# A nanobody against a predicted metal-sulfur cluster enzyme

Our target was a predicted metal-sulfur cluster biosynthetic enzyme from Methanopyri, of the MinD N-terminal domain family, possibly just one domain of it: MPSEEEVLKELKKVKDPHTGLDIVSMRLVEEVNADEENIEVVVRPTNPFCPSALMIVEQVKATLESAFEGVNVDVKLVGHVLTEEEE

The nanobody we started from was: QVQLQESGGGLVQAGGSLRLSCAASGTISSNPPAGWYRQAPGKEREFVAAIRSSGRTYYADSVKGRFTISRDNAKNTVYLQMNSLKPEDTAVYYCAVNNVYRDTGSTNFYWGQGTQVTVSS

Modelled complex:
């Protein structure tokens, strides 16, 4: 059963390729919600045009799906030019 | 699952034009946010242009006034019209699409394989 603490521990494995720092230490992880069936993670990049943000989302999904088998993983990117957020 | 295929790249003389296409296949939302990035040898991938679901467009300063992003939603295809090409525009061009799940708002990004654009002087 995934907990928020366990999810954050796993997310420390995801690094920003430019800084080499993990995304939790960089405060890119805005929100984590977890229960027995679902994990939701909200990521906010510092640069709204950054191509690395797209790679980070992929890495978050892969990392959590590998760590928590059978759990649905939803990742939301906010504050990026390629999101559907209104101004 | 979504697959993106870029096309329209090639060799062109400086001052010329090319039109890139990014065709999406598979299960895709309507009007997904999409964009173009490029990567020159030895450089990091950089932003070129984007179009949001609303139709609002964004451009890197280096291409404003020369490049135009557009889309044909009936064909699930995004275009990049590149005019007044310069040798500095030489790069592999990648399209990216955010196939947003409307129920949850979850983000699902896809990249194409890239198409080479070479601008000779």
């Amino acid at each position: 059963m995934p907990s928020e603490e366990e999810v954050l521990k796993e997310l420390k494995k995801v690094k920003d390729p430019h800084t080499g720092l993990d995304i939790v230490s960089m405060r890119l992880v805005e929100e984590v919600n977890a229960d027995e069936e679902n994990i939701e993670v909200v990521v906010r990049p510092t640069n709204p045009f950054c191509p690395s943000a797209l790679m980070i989302v992929e890495q978050v999904k892969a990392t959590l799906e590998s760590a928590f088998e059978g759990v649905n993983v939803d990742v939301k990117l906010v504050g990026h030019v390629l999101t559907e957020e209104e101004e | 699952q979504v697959q993106l295929q870029e096309s329209g790249g090639g060799l062109v003389q400086a001052g010329g034009s090319l039109r890139l296409s990014c065709a999406a296949s598979g299960t895709i939302s309507s009007n997904p946010p999409a964009g173009w990035y490029r990567q020159a040898p030895g450089k990091e991938r950089e932003f070129v242009a984007a179009i949001r679901s609303s139709g609002r467009t964004y451009y890197a300063d280096s291409v404003k006034g020369r490049f135009t992003i557009s889309r044909d939603n009936a064909k699930n295809t995004v275009y990049l019209q590149m005019n007044s090409l310069k040798p500095e525009d030489t790069a592999v061009y990648y399209c990216a699409v955010n196939n947003v799940y409307r129920d949850t708002g979850s983000t699902n990004f896809y990249w194409g394989q890239g198409t080479q654009v070479t601008v000779s002087s």

The site took in a helical face of the target, a strand from Asp74 to Leu77, and loops around Phe49 and from His80 onward. Binder CDR3 lay along the strand and helix, CDR1 and CDR2 met the His80 loop, and the framework covered the target's Phe49 and Pro51. Numbering runs sequentially along each chain, with no antibody scheme.

Every structure and binding outcome here is a computer prediction, with nothing measured. Each step changed the nanobody and was compared with the working design, the best one up to then.

## CDR2 and the edges of the site

We begin with Asn31→Gln/Ser53→Asp/Ser106→Leu, which was expected to make little difference. Asp53 traded a hydrogen bond to the target's Glu84 for like-charge proximity, and Gln31 made no lasting contact. Leu106 still touched the target's Asp74 but had no hydroxyl to bond with it. New bonds from binder Arg52 and Ser54 to the target's acidic tail may have compensated. The starting design stayed.

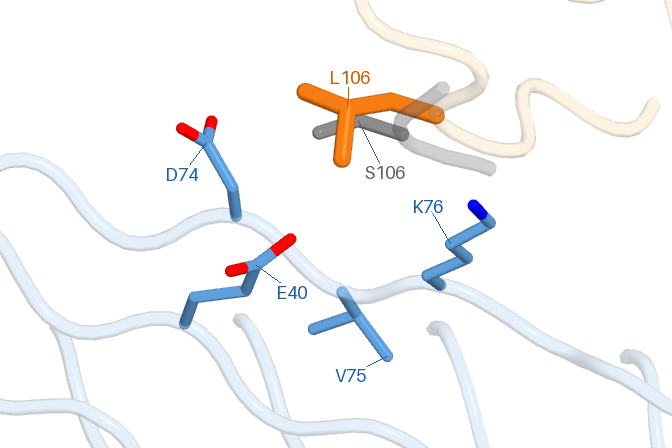
Ser106→Leu near target Asp74, Val75 and Lys76, with the old side chain gray, the new one orange and target residues blue. Only one of the repeated predictions is pictured each time, with dashes for its possible hydrogen bonds; the description keeps to bonds found in a majority of the models.

Ser53→Gly/Arg56→Trp/Phe109→Gln also left predicted binding about level and was not kept. The bond to target Glu84 and the salt bridge to Glu87 disappeared. Gln109 stayed against the target's Leu54 and Val57, but left Leu77 and Leu82 and met Glu58. The contacts do not explain why those losses cost so little.

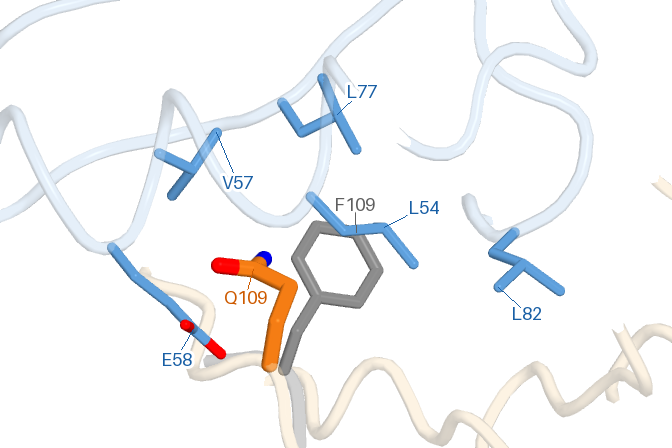
Phe109→Gln among target Leu54, Val57, Glu58, Leu77 and Leu82.

Tyr58→Asn, on its own, was expected neither to help nor to hurt, so it was set aside. The smaller side chain still reached the target's Phe49 and Val81, suggesting that a ring was unnecessary, although binder Arg52 and Ser53 lost their hydrogen bonds to the His80 loop.

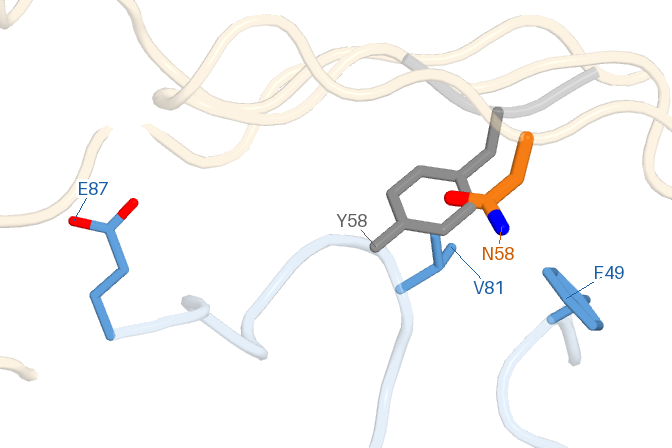
Tyr58→Asn beside target Phe49 and Val81.

For Ile28→Glu/Tyr58→Asn/Asn108→Tyr, the prediction was again essentially unchanged. Position 28 stayed clear of the target, and Asn58 kept only Val81. Tyr108 preserved a hydrogen bond to target Lys61 and also rested against it. None of these replacements was adopted.

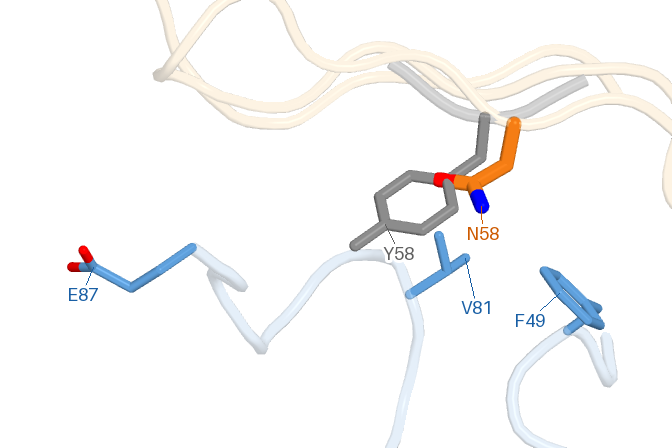
Tyr58→Asn, with target Phe49, Val81 and Glu87.

Ser106→Met had no clear expected effect and was dropped. Methionine leaned on the target's Asp74 without serine's hydrogen bond, so that bond appeared dispensable.

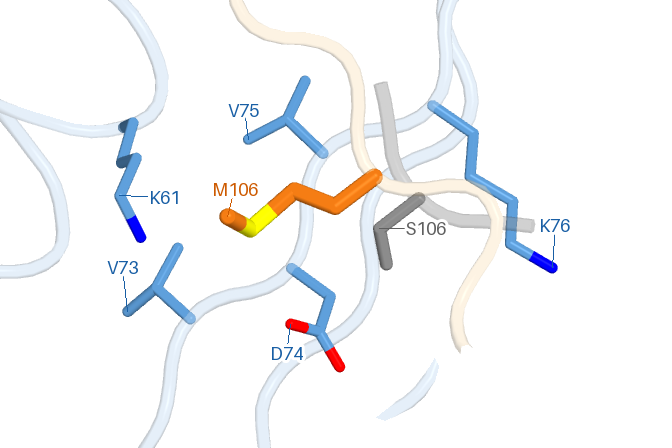
Ser106→Met near target Lys61, Asp74 and Lys76.

## Around the target's Leu77 and Leu82

Pro33→Leu, in CDR1, was expected to help, and it entered the working design. Proline had touched the target's Leu82 and Glu84, whereas leucine touched Leu82 and Thr83. A flexible hydrophobic side chain may have fitted this stretch better in that setting.

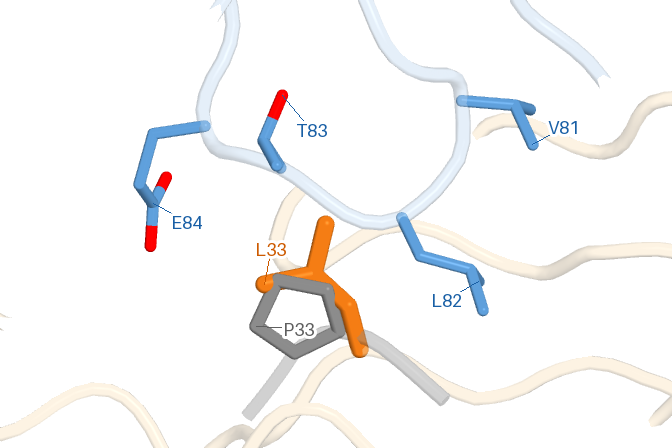
Pro33→Leu beside target Leu82, Thr83 and Glu84.

Next came Thr107→Asp, which was also expected to help and was carried forward. Aspartate kept the hydrogen bond to the backbone of target Leu77, while contact with Val57 and the backbone pairing with Val75 dropped away. Fewer contacts hardly explain a gain. Perhaps the negative charge suited a region bordered by the target's Lys61 and Lys76, though no salt bridge appeared.

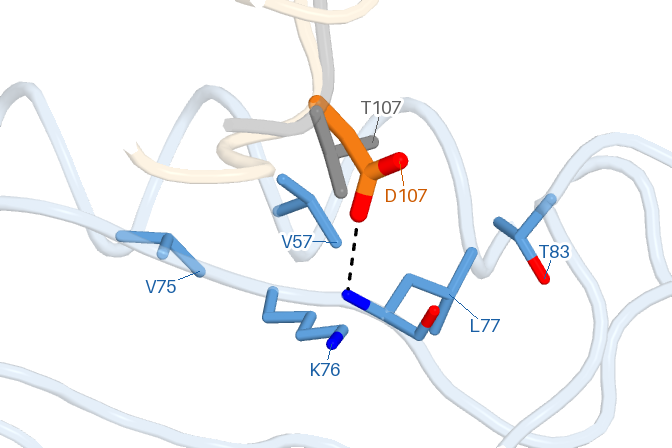
Thr107→Asp near target Val57, Val75, Lys76 and Leu77.

Phe109→Pro was expected to hurt badly, and phenylalanine stayed. Its ring had spanned the target's Leu54, Val57, Leu77 and Thr83, with its backbone bonded to Glu58. Proline retained only Leu54. Since glutamine had been tolerated in an earlier combination, proline's rigid backbone and missing amide hydrogen may have mattered as much as the lost ring.

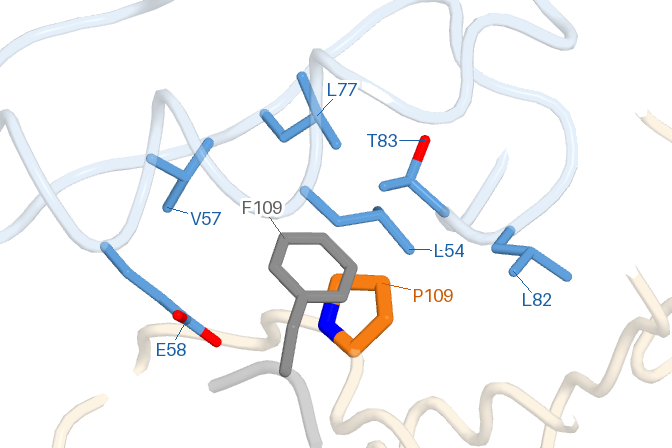
Phe109→Pro among target Leu54, Val57, Glu58 and Leu77.

## The loop from the target's His80 to Glu85

With Ile28→Ser/Leu33→Pro/Arg52→Lys, the replacements together were expected to help, giving a new working design. Ser28 lay away from the target, and the restored Pro33 touched Leu82 and Thr83 just as leucine had. Lys52 kept arginine's hydrogen bonds to the target backbone at His80, Val81 and Thr83, but lost the salt bridge with Glu85. Binder Phe109 regained target Leu82. No single replacement could be credited, but leucine at 33 was evidently not required.

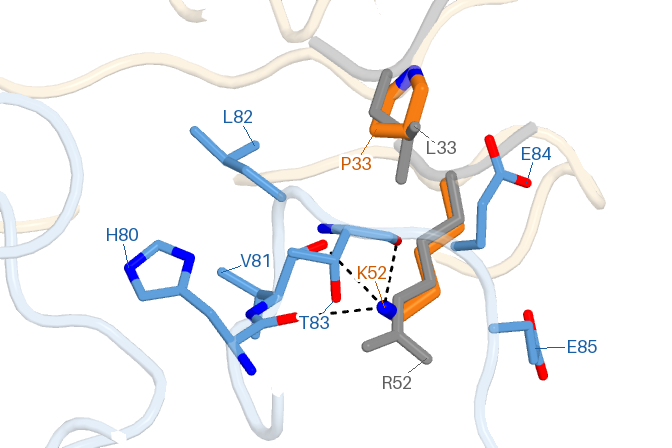
Arg52→Lys and Leu33→Pro along the target loop from His80 to Glu85.

On this background, Tyr58→Asn once more left the prediction about where it was. Either side chain touched the target's Val81, and tyrosine was retained.

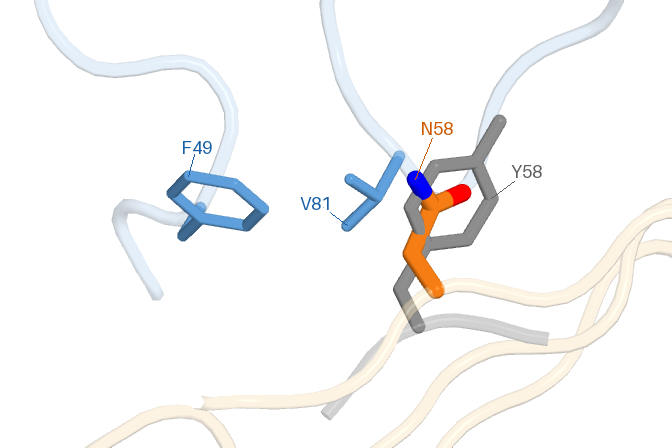
Tyr58→Asn next to target Phe49 and Val81.

The reversal Lys52→Arg was expected to be roughly neutral, so lysine remained. Arginine made the same backbone bonds and lay against the same target residues, Val81 and Glu85. Both are long, positive hydrogen-bond donors, well suited to backbone carbonyls in an acidic loop. Lysine alone was therefore unlikely to explain the earlier gain.

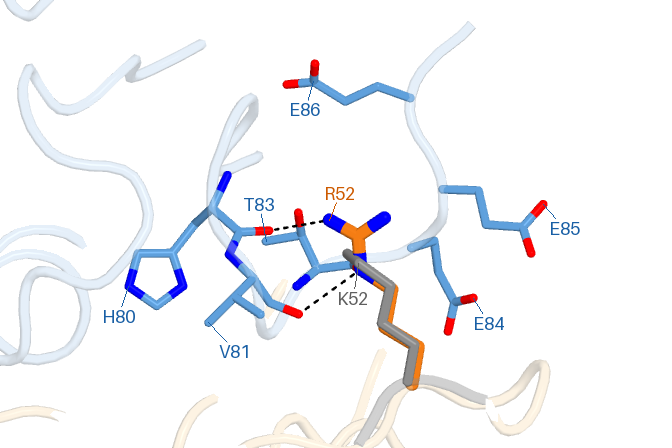
Lys52→Arg near target His80, Val81, Thr83 and Glu85.

Tyr58→Asn/Asn98→His/Asn99→Glu was expected to hurt severely and was discarded. Asn58 still touched target Val81. His98 kept the bond to the backbone of target Leu82 and added contact with Leu82 and Thr83, while Glu99 made no stable contact. Because Asn58 alone had been neutral, suspicion fell on the CDR3 pair. Histidine may have crowded the loop, or glutamate may have been unwelcome near an acidic target.

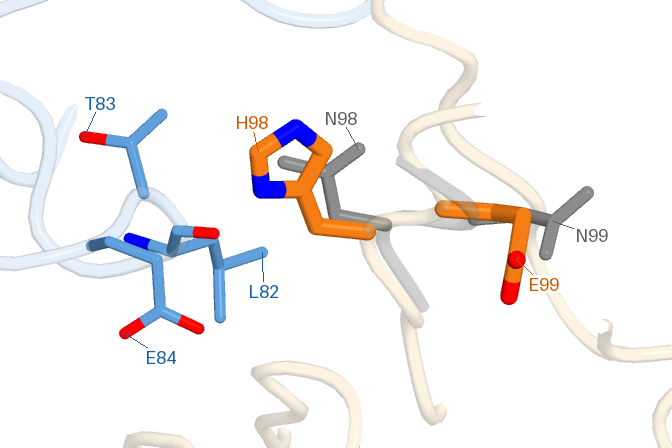
Asn98→His and Asn99→Glu, with target Leu82, Thr83 and Glu84.

## The CDR3 face and neighbouring CDR1

Phe109→Trp was expected to hurt a great deal and was not taken up. The larger ring reached the target's Ala53 and His80, but lost Val57, and the backbone bond to Glu58 went too. Binder Thr104 and Ser106 also stopped resting against target Asp74. The extra bulk probably shifted how CDR3 sat.

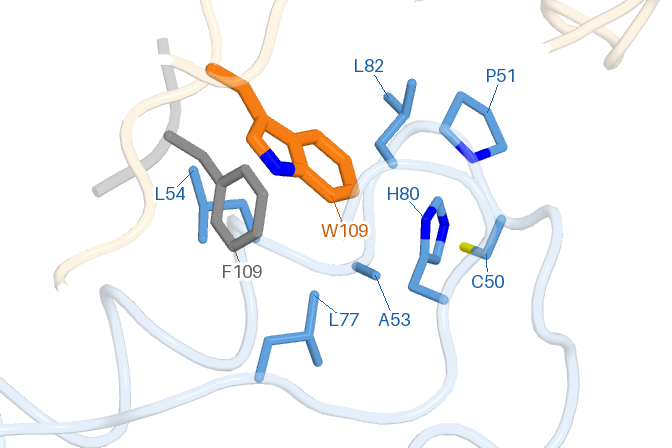
Phe109→Trp among target Ala53, Leu54, Leu77, His80 and Leu82.

As for Ser106→Arg, it was expected to hurt, and serine stayed. Arginine touched the target's Asp74 without a hydrogen bond or salt bridge, and brought its positive charge close to Lys61. Methionine had lost the same hydrogen bond harmlessly, so repulsion was the likelier cause.

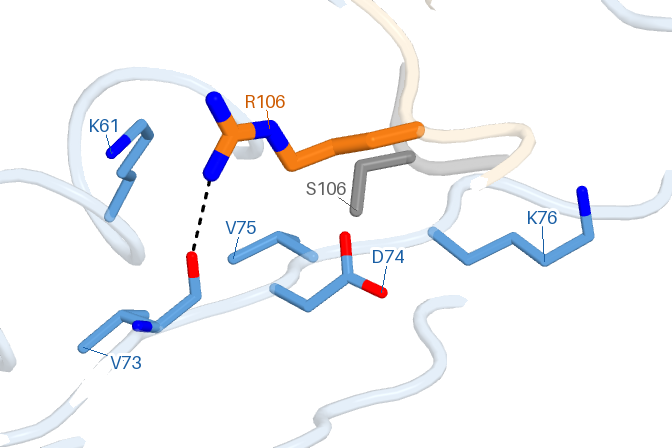
Ser106→Arg near target Lys61, Asp74 and Lys76.

A large penalty was predicted for Ala34→Leu/Arg56→Trp/Asp107→Asn, which was rejected. Leu34, like alanine, only grazed target Leu82, and Trp56 gave up a salt bridge with Glu85. In the working design, Asp107 now bonded through its backbone to the target's Lys61 and Val75, besides its bond to Leu77. Asn107 lost the Lys61 link and the charge. Any of the three replacements could have contributed.

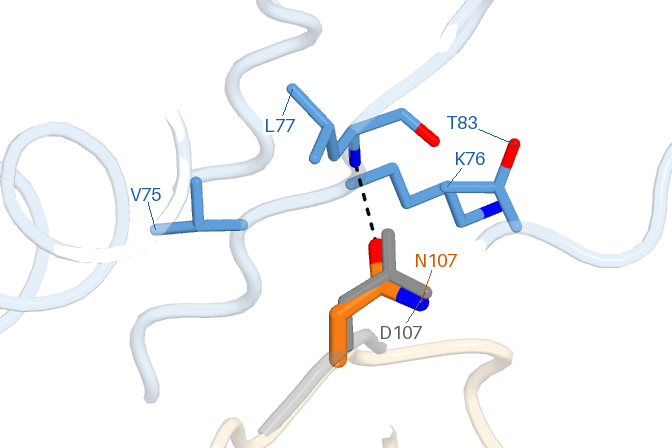
Asp107→Asn beside target Val75, Lys76 and Leu77.

Ala34→Tyr was expected to change little and was not kept. Even this large ring merely brushed the target's Leu82, suggesting that the position offered little access to the target.

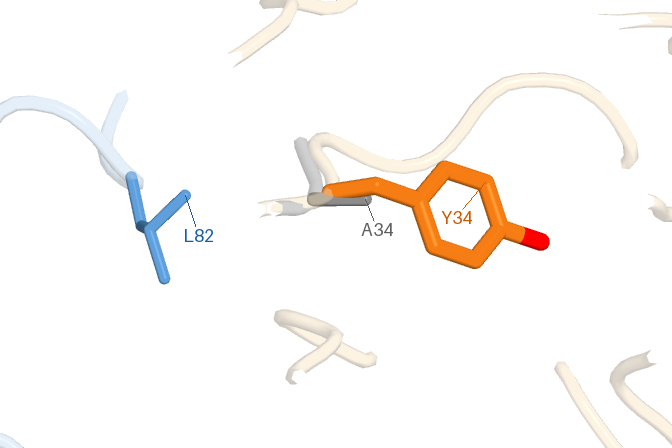
Ala34→Tyr near target Leu82.

Going back with Asp107→Thr was expected to hurt sharply, so aspartate remained. Threonine kept the bonds to target Val75 and Leu77 and added side-chain contact with Val57 and Leu77, but lost the backbone bond to Lys61. Single replacements in both directions now favored aspartate, plausibly for its charge, which asparagine had also lacked.

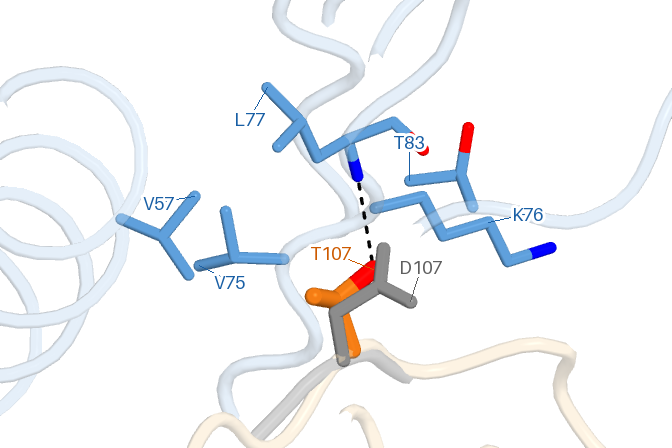
Asp107→Thr among target Val57, Val75, Lys76 and Leu77.

Asn99→Glu/Ser106→Thr/Asn108→Tyr was expected to hurt and was left out. Thr106 preserved serine's contacts with target Asp74, and Tyr108 gained a hydrogen bond and close contact with Lys61, yet binder Phe109 lost target Leu82. Glu99 again made no stable contact. It appeared in this and another unfavorable combination, but was never tested alone.

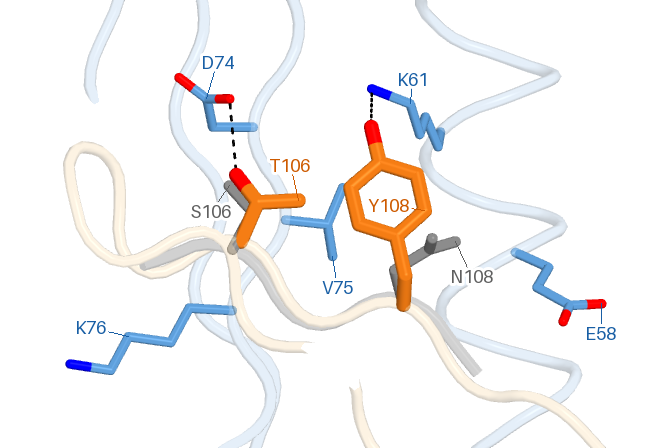
Ser106→Thr and Asn108→Tyr near target Glu58, Lys61 and Asp74.

## What this target asks of a binder

The best design overall carried Ile28→Ser/Arg52→Lys/Thr107→Asp. It had a confidently modelled interface and was predicted to bind far better than the start: QVQLQESGGGLVQAGGSLRLSCAASGTSSSNPPAGWYRQAPGKEREFVAAIKSSGRTYYADSVKGRFTISRDNAKNTVYLQMNSLKPEDTAVYYCAVNNVYRDTGSDNFYWGQGTQVTVSS

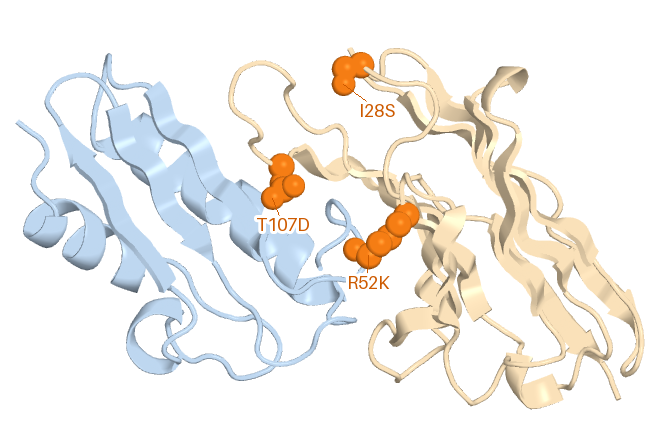
The whole final complex, with the target pale blue, the binder pale orange and side chains that differ from the start as orange spheres.

The predictions favored aspartate at binder position 107, beside the target's strand and lysines, and phenylalanine at 109, against the target's Leu54, Val57, Leu77 and Leu82. At 52, either lysine or arginine served to hold the backbone of the His80 loop. Binder Pro33 and Asn98 met target Leu82, and Arg56 paired with Glu85. Framework residues Tyr37, Phe47 and Trp111 covered the target's Phe49, Pro51 and Leu54, though they were never varied.

Binder positions 34 and 58 tolerated the single replacements tried, and 106 accepted uncharged methionine. The predictions argued against proline or tryptophan at 109, threonine at 107 and arginine at 106, and more tentatively against asparagine at 107, histidine at 98 and glutamate at 99. Across these steps, suitable charge and fit seemed to matter more than added contacts.